# Reviewing a nanobody against a RelE/ParE family toxin

The surface this nanobody covers on its target, a bacterial RelE/ParE family toxin of a type II toxin-antitoxin system, runs across strands bearing both leucines and charged residues. It also takes in a loop rich in glycine and parts of neighbouring helices.

Target sequence: MAWTTDYTDTALKQLRGLDKQSAKRILDFMDERVSGRDDPRAAGKALTGPLGGLWRYRVGDFRVICDIQDGALRVLVLQLGNRRDIYR

Starting nanobody: QVQLQESGGGLVQAGGSLRLSCAASGSSIRDYIMGWYRQAPGKQRELVAHSLPKGSTNYADSVKGRFTISRDNAKNTVYLQMNSLKPEDTAVYYCNAVELLPTGGYAQYWGQGTQVTVSS

The two are predicted to dock like this:
Amino acid sequence: MAWTTDYTDTALKQLRGLDKQSAKRILDFMDERVSGRDDPRAAGKALTGPLGGLWRYRVGDFRVICDIQDGALRVLVLQLGNRRDIYR
Amino acid sequence: QVQLQESGGGLVQAGGSLRLSCAASGSSIRDYIMGWYRQAPGKQRELVAHSLPKGSTNYADSVKGRFTISRDNAKNTVYLQMNSLKPEDTAVYYCNAVELLPTGGYAQYWGQGTQVTVSS
Repeated sequence: MAWTTDYTDTALKQLRGLDKQSAKRILDFMDERVSGRDDPRAAGKALTGPLGGLWRYRVGDFRVICDIQDGALRVLVLQLGNRRDIYR
Repeated sequence: QVQLQESGGGLVQAGGSLRLSCAASGSSIRDYIMGWYRQAPGKQRELVAHSLPKGSTNYADSVKGRFTISRDNAKNTVYLQMNSLKPEDTAVYYCNAVELLPTGGYAQYWGQGTQVTVSS
């Protein structure tokens, strides 16, 4: 099985607002450690509360909030940002 | 920001159906996490269902197979179709919207609630 990564318009806007090094680090993480693996849940953590059902990865100082869509074999990035600004 | 107004609640016999509506105004809900919560007297508010921007849905175990959340982005409205209703489904049902902020974090918005009463 091969997982893919996609980004919402909101997440793309956030990526474009980061410096190039940070954006590349996040993109590389998603391409190499998440979408290229058989198990997207091998890293990261399930969220609870208002964001229940979503998944969070850590990439340096950043948090990446995702919807893991098993039926489509897709990890959809909904939001990313500095970990101080993202709900844990 | 976004204002939420629920409708469609009422009294229904066990085994019956209701469709709740949540009309949103002030902002498009296209990129919001939309959800339904419920609260019975003396109990904590609990998640019933939520719908993510690209169509993923989650349901509480107690309602799986009976309830369906859907959204109509053109009407800026979210629905909860409730089938095979049980007395245990009696509660005030609240519409919830979660805005994932471009700067990080999130904001939550709640409707006023609509009463659903299921009689035996």

Numbering is sequential along each chain and follows no antibody scheme. Every structure and effect on binding described here comes from computation, not experiment. Each trial modifies the baseline, the best design so far.

## L52S

Binder Leu52, in CDR2, rests against target Leu54 and Asp67. With L52S in place, the binder is predicted to match the baseline, which stays. Serine hydrogen-bonds to target Asp67, perhaps offsetting the lost hydrophobic contact.

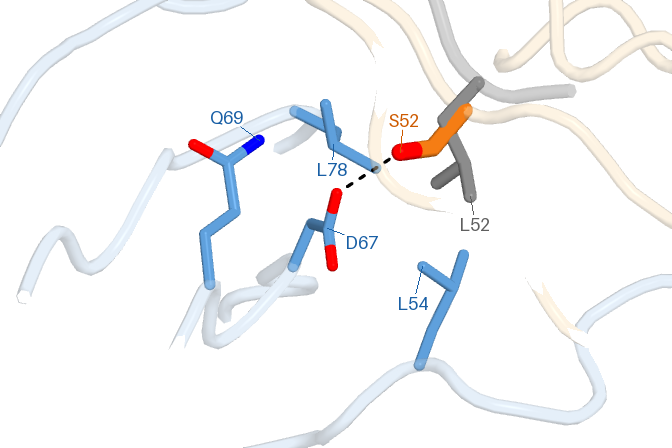
L52S beside target Leu54 and Asp67, with the old side chain gray, the new one orange and target residues blue. In every panel, a dashed line is a polar contact in that particular model; the text follows the consensus of the predictions, so the two can differ.

## I33V + K54E + Q108E

Binder Ile33 grazes target Leu51 and Leu54, Lys54 lies against target Thr8 and Leu76, and Gln108 meets target Pro50. Predicted affinity is maintained, and the changes are not kept. Glu54 forms a salt bridge with target Arg74 but leaves Thr8, possibly an even trade, while Val33 and Glu108 behave much as before.

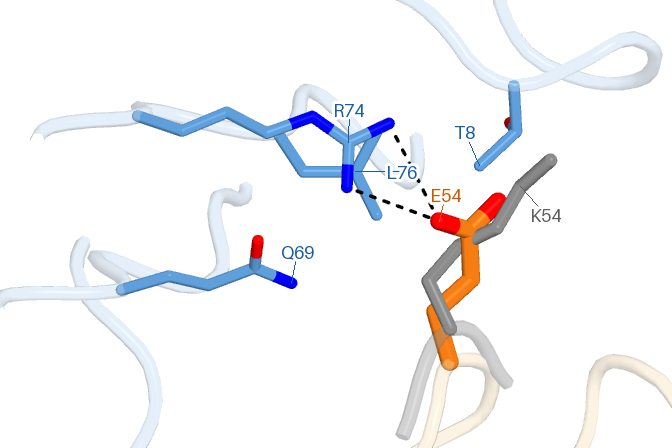
K54E with target Thr8, Arg74 and Leu76.

## I33W + H50T + P102Y

Binder Ile33 sits by the target's leucines, while His50 hydrogen-bonds to the backbone of target Gly52, and the Pro102 backbone to target Gln14. On this prediction, the changes would make binding far weaker, and they are dropped. No reliable pose emerges, so contacts cannot explain the loss.

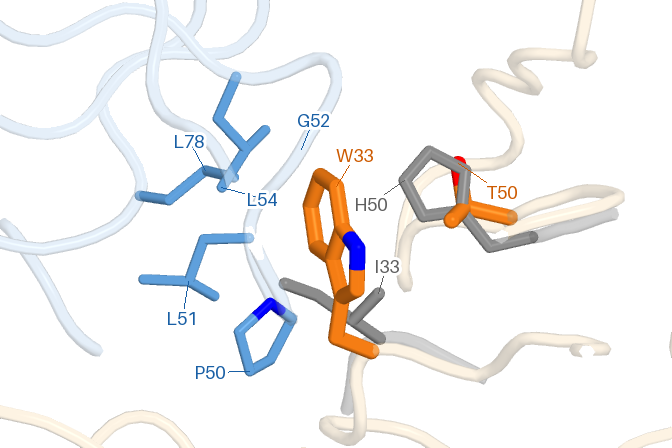
I33W + H50T near target Leu51, Gly52 and Leu54.

## L52G

This change removes the binder side chain covering target Leu54 and Asp67. The variant's computed affinity seems about the same, so the baseline stands. Gly52 only brushes Asp67, but binder Ile33 now settles against target Leu54, which may compensate.

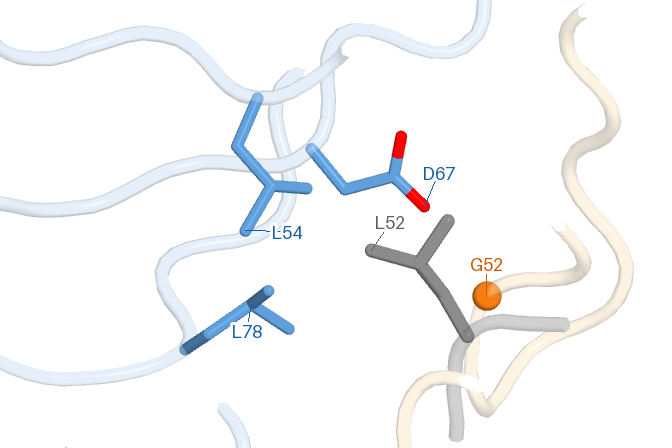
L52G with target Leu54, Asp67 and Leu78.

## S56Y + L100Y

Binder Ser56 hydrogen-bonds to target Asp67, and Leu100, in CDR3, lies against target Leu78 and Gln79. With both tyrosines in place, the binder is predicted to fall far below the baseline, and neither is kept. Its placement is uncertain. Crowding by either ring is plausible but unproven.

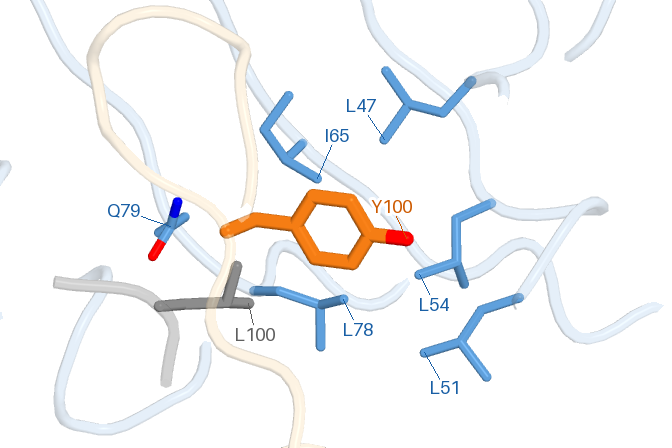
L100Y among target Leu51, Leu54, Leu78 and Gln79.

## G104R

Binder Gly104, in CDR3, lightly contacts target Gln14, Gln79 and Ile86. Predicted affinity with G104R worsens, so glycine stays. The variant has no dependable pose, though the loop may need glycine's small size or flexibility.

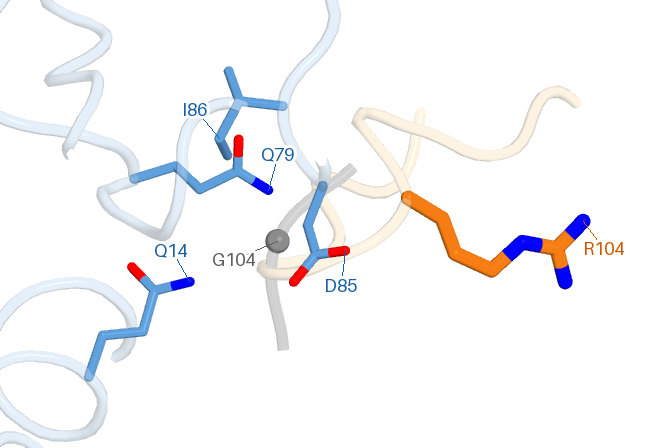
G104R laid onto the earlier design's pose, near target Gln14, Gln79, Asp85 and Ile86.

## I33W + K54V + P102Y

Binder Ile33 skims target Leu51 and Leu54, Lys54 touches target Thr8 and Leu76, and the Pro102 backbone bonds to target Gln14. On this prediction, binding would be weaker, and the baseline holds. The pose is again unresolved. Both losing triples share I33W + P102Y, which casts suspicion on that pair without isolating either change.

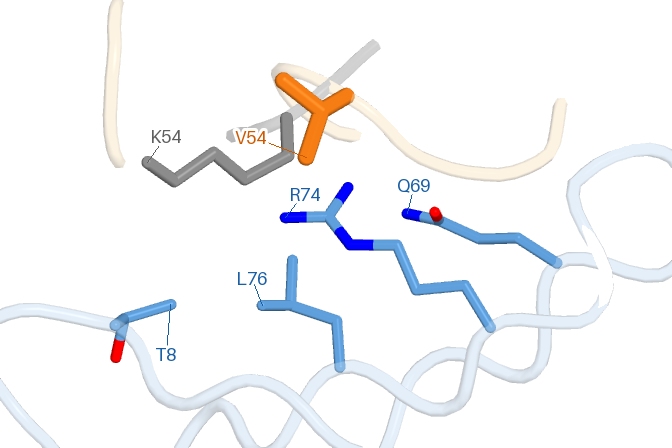
K54V with target Thr8, Arg74 and Leu76.

## H50K

Binder His50, in CDR2, hydrogen-bonds to the target's loop backbone at Gly52. The H50K variant's computed affinity appears higher, and it becomes the baseline. Lysine reaches the backbones of both target Pro50 and Gly52, plausibly because its long, flexible donor suits exposed carbonyls. Binder Leu101 loses its backbone bond to target Gln14.

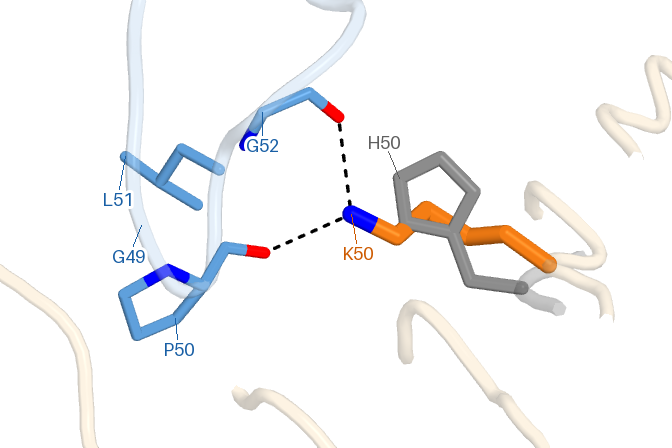
H50K beside the target loop from Gly49 to Gly52.

## D31E + K54L + P102Q

In this baseline, binder Asp31 of CDR1 hydrogen-bonds to target Thr10, Lys54 leans on target Leu76, and the Pro102 backbone bonds to target Gln14. With these changes, the binder is predicted to outperform the baseline, and all three carry forward.

Glu31 adds bonds to the backbones of target Asp9 and Thr10, despite Asp9's like charge. Leu54 keeps the Leu76 contact and bonds through its backbone to target Gln69, while Gln102 lies along target Lys13. Binder Leu101 regains target Gln14, and Gly105 gains a backbone bond with target Ile86. The wider bonding network may explain the gain, but no single change can claim it.

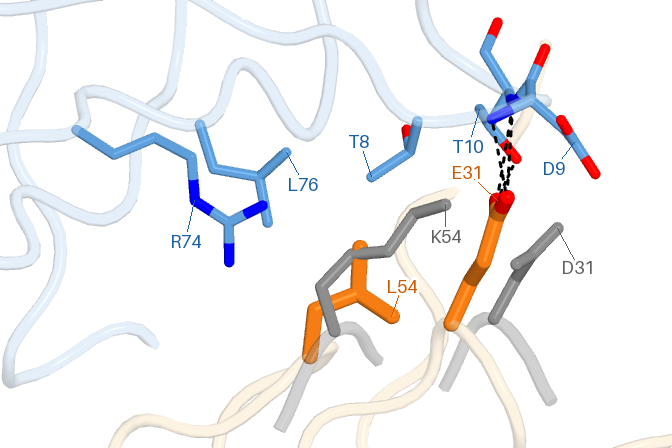
D31E + K54L with target Asp9, Thr10 and Leu76.

## S56P + Q108P

Binder Ser56 bonds to target Asp67, and Gln108 rests on target Pro50. Predicted affinity worsens sharply, and the pair is discarded. Pro56 loses the hydrogen bond, Pro108 has no lasting contact, and binder Lys50 loses its bond to target Pro50. Proline lacks a hydrogen-bond donor and may also distort either loop.

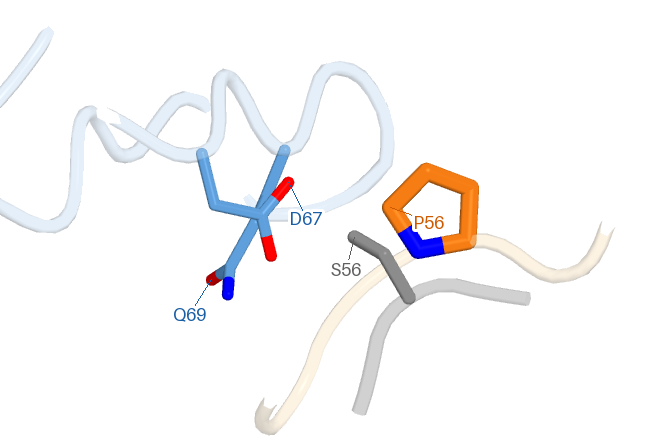
S56P near target Asp67 and Gln69.

## Q102E + T103M

Binder Gln102 contacts target Lys13 and Gln14, while Thr103 just reaches target Asp85. On this prediction, the pair would weaken binding, so it is left behind. Glu102 gains a salt bridge with Lys13 and Met103 remains peripheral, but binder Gly105 loses its bond with target Ile86. A disturbed CDR3 backbone may outweigh the new charge pair.

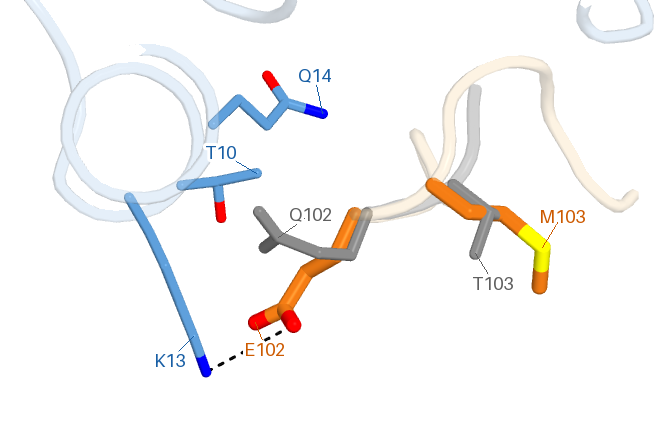
Q102E + T103M with target Thr10, Lys13 and Gln14.

## R30D + L101V

Binder Arg30 forms a salt bridge with target Asp9, and the Leu101 backbone bonds to target Gln14 and Gln79. The variant's modelled affinity seems lower, and the baseline stays. Val101 preserves both bonds, whereas Asp30 disengages and binder Glu31 loses its bonds to the target backbone. Charge reversal near Asp9 is the likelier cause, though it is not tested alone.

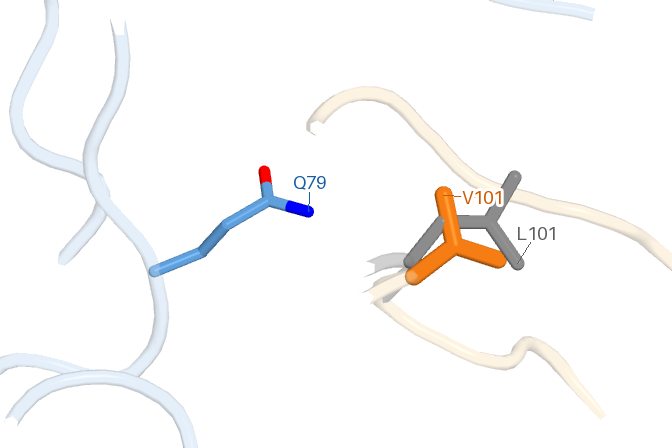
L101V beside target Gln79.

## K50P + G104L

Binder Lys50 bonds to target Pro50 and Gly52, and Gly104 sits lightly by target Gln14, Gln79, Asp85 and Ile86. With this pair in place, the binder is predicted to underperform the baseline by a wide margin, and both are dropped. No trustworthy pose results. Backbone strain from proline or crowding from leucine could be responsible.

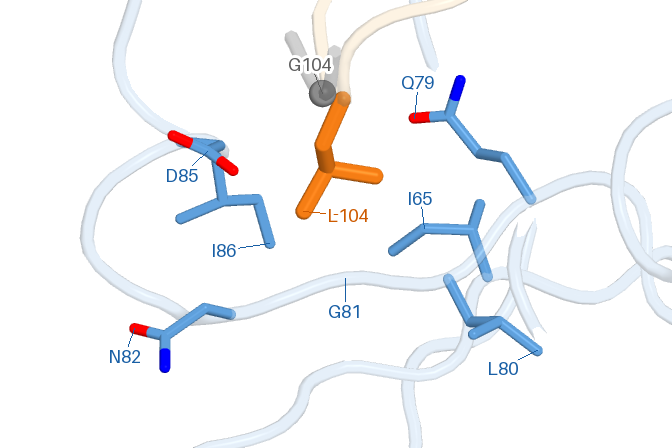
G104L among target Gln79, Asp85 and Ile86.

## L52S + N58L

Binder Leu52 covers target Leu54 and Asp67, and Asn58 grazes target Gly53. Predicted affinity improves, making this the baseline. Ser52 hydrogen-bonds to Asp67, while Leu58 only skims target Gly52 and Gly53.

Nearby contacts shift. Binder Ile33 meets target Leu51, and the backbone of binder Leu54 bonds to Asp67. Binder Glu31, Lys50 and Ser56 lose bonds to the target's Thr10 backbone, Gly52 and Asp67, respectively. Since L52S alone is neutral in the starting design, the gain may depend on Leu58 or the intervening changes.

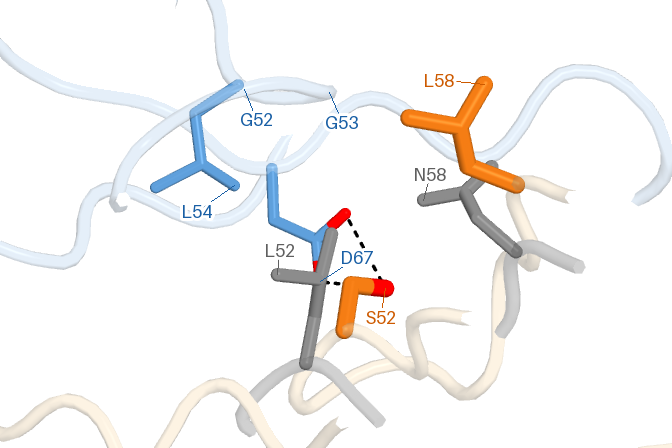
L52S + N58L with target Gly52, Gly53, Leu54 and Asp67.

## Y106F

Binder Tyr106, in CDR3, lies over target Pro50 and Leu51. On this prediction, Y106F would make binding essentially no different, and tyrosine remains. Phenylalanine keeps both contacts, suggesting that the ring matters more than the hydroxyl.

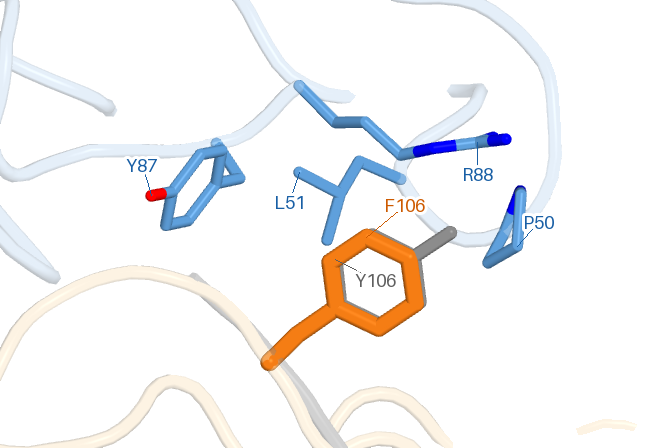
Y106F beside target Pro50 and Leu51.

## K50S

Binder Lys50 now bonds to the backbone of target Pro50 and rests against Gly52. The K50S variant's computed affinity appears about the same, and lysine is retained. Serine makes no stable contact, but binder Leu58 closes onto target Gly52, perhaps making lysine dispensable in this setting.

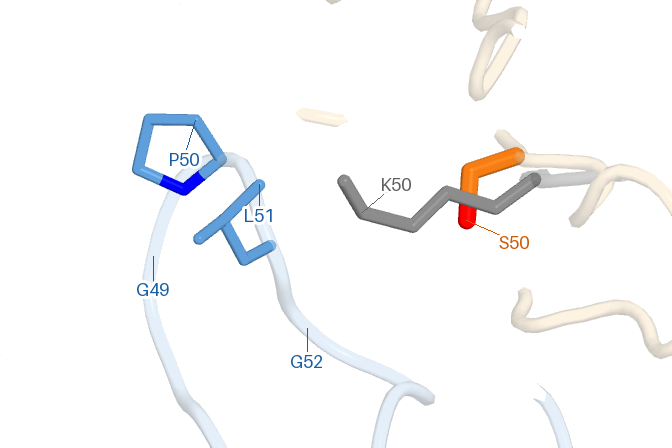
K50S near target Pro50 and Gly52.

## L54K + S56G

Binder Leu54 touches target Asp67, Gln69, Arg74 and Leu76, bonding to the first two through its backbone. Binder Ser56 bonds to the backbone of target Ile68. With both changes, the binder is predicted to outperform the baseline and replaces it.

Lys54 forms a salt bridge with target Asp6 and a backbone bond to Arg74, still resting on Leu76. Gly56 makes little contact. Binder Glu31 and Lys50 recover their lost bonds, although Ile33 and Val98 loosen from target Leu51 and Pro50. The starting Lys54 lacks this bridge, so glycine may help CDR2 reposition it.

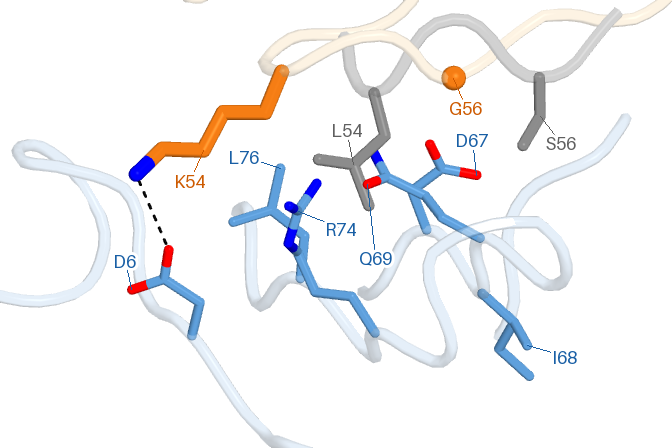
L54K + S56G with target Asp6, Asp67, Arg74 and Leu76.

## K54D

Binder Lys54 pairs with target Asp6 and contacts Arg74 and Leu76. Predicted affinity with K54D worsens greatly, so lysine stays. Aspartate forms a salt bridge with Arg74, but gives up Asp6 and the backbone bond. Glutamate is tolerated here in an earlier combination, so the cost probably reflects those lost contacts or aspartate's short reach more than negative charge itself.

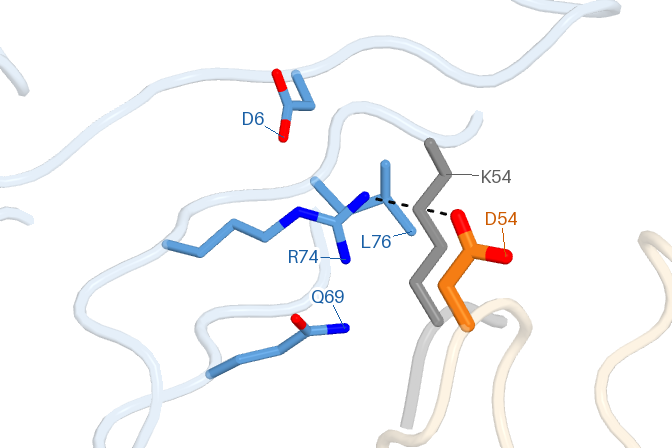
K54D with target Asp6, Arg74 and Leu76.

## D31E + H50K + L52S + S56G + N58L + P102Q

The best design comes from the L54K + S56G trial, which returns position 54 to its original lysine. It is predicted to bind far better than the start, with a confidently modelled interface.

Final nanobody: QVQLQESGGGLVQAGGSLRLSCAASGSSIREYIMGWYRQAPGKQRELVAKSSPKGGTLYADSVKGRFTISRDNAKNTVYLQMNSLKPEDTAVYYCNAVELLQTGGYAQYWGQGTQVTVSS

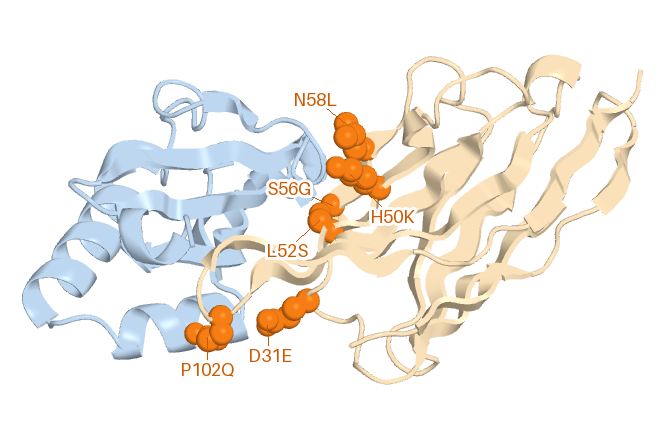
The final complex, with the target pale blue, the binder pale orange and side chains that differ from the start as orange spheres.

The predictions favor hydrophobic contacts bordered by polar ones. Binder Ile33 covers target Leu54, Leu100 covers target Leu51 and Leu78, and either Tyr106 or Phe106 suits target Pro50 and Leu51. CDR3 also bonds through its backbone at 101, 102 and 105 to target Gln14, Gln79 and Ile86, and does best with Gly104 intact.

In CDR1, the favored design presents Arg30 and Glu31 to target Asp9 and Thr10. In CDR2, it places a small hydrogen-bond donor at 52 for target Asp67 and Lys54, accompanied by Gly56, for target Asp6. Lys50 suits the target's loop backbone, though serine does about as well in a design carrying Leu58.

The predictions argue directly against Asp54 and Arg104 in the binder. Evidence from combined changes also cautions against acidic residues at 30 or 102, proline at 50, 56 or 108, leucine at 104, and large aromatics at 33, 56, 100 or 102. A new salt bridge is no assurance of a predicted gain when existing backbone bonds are lost along with it.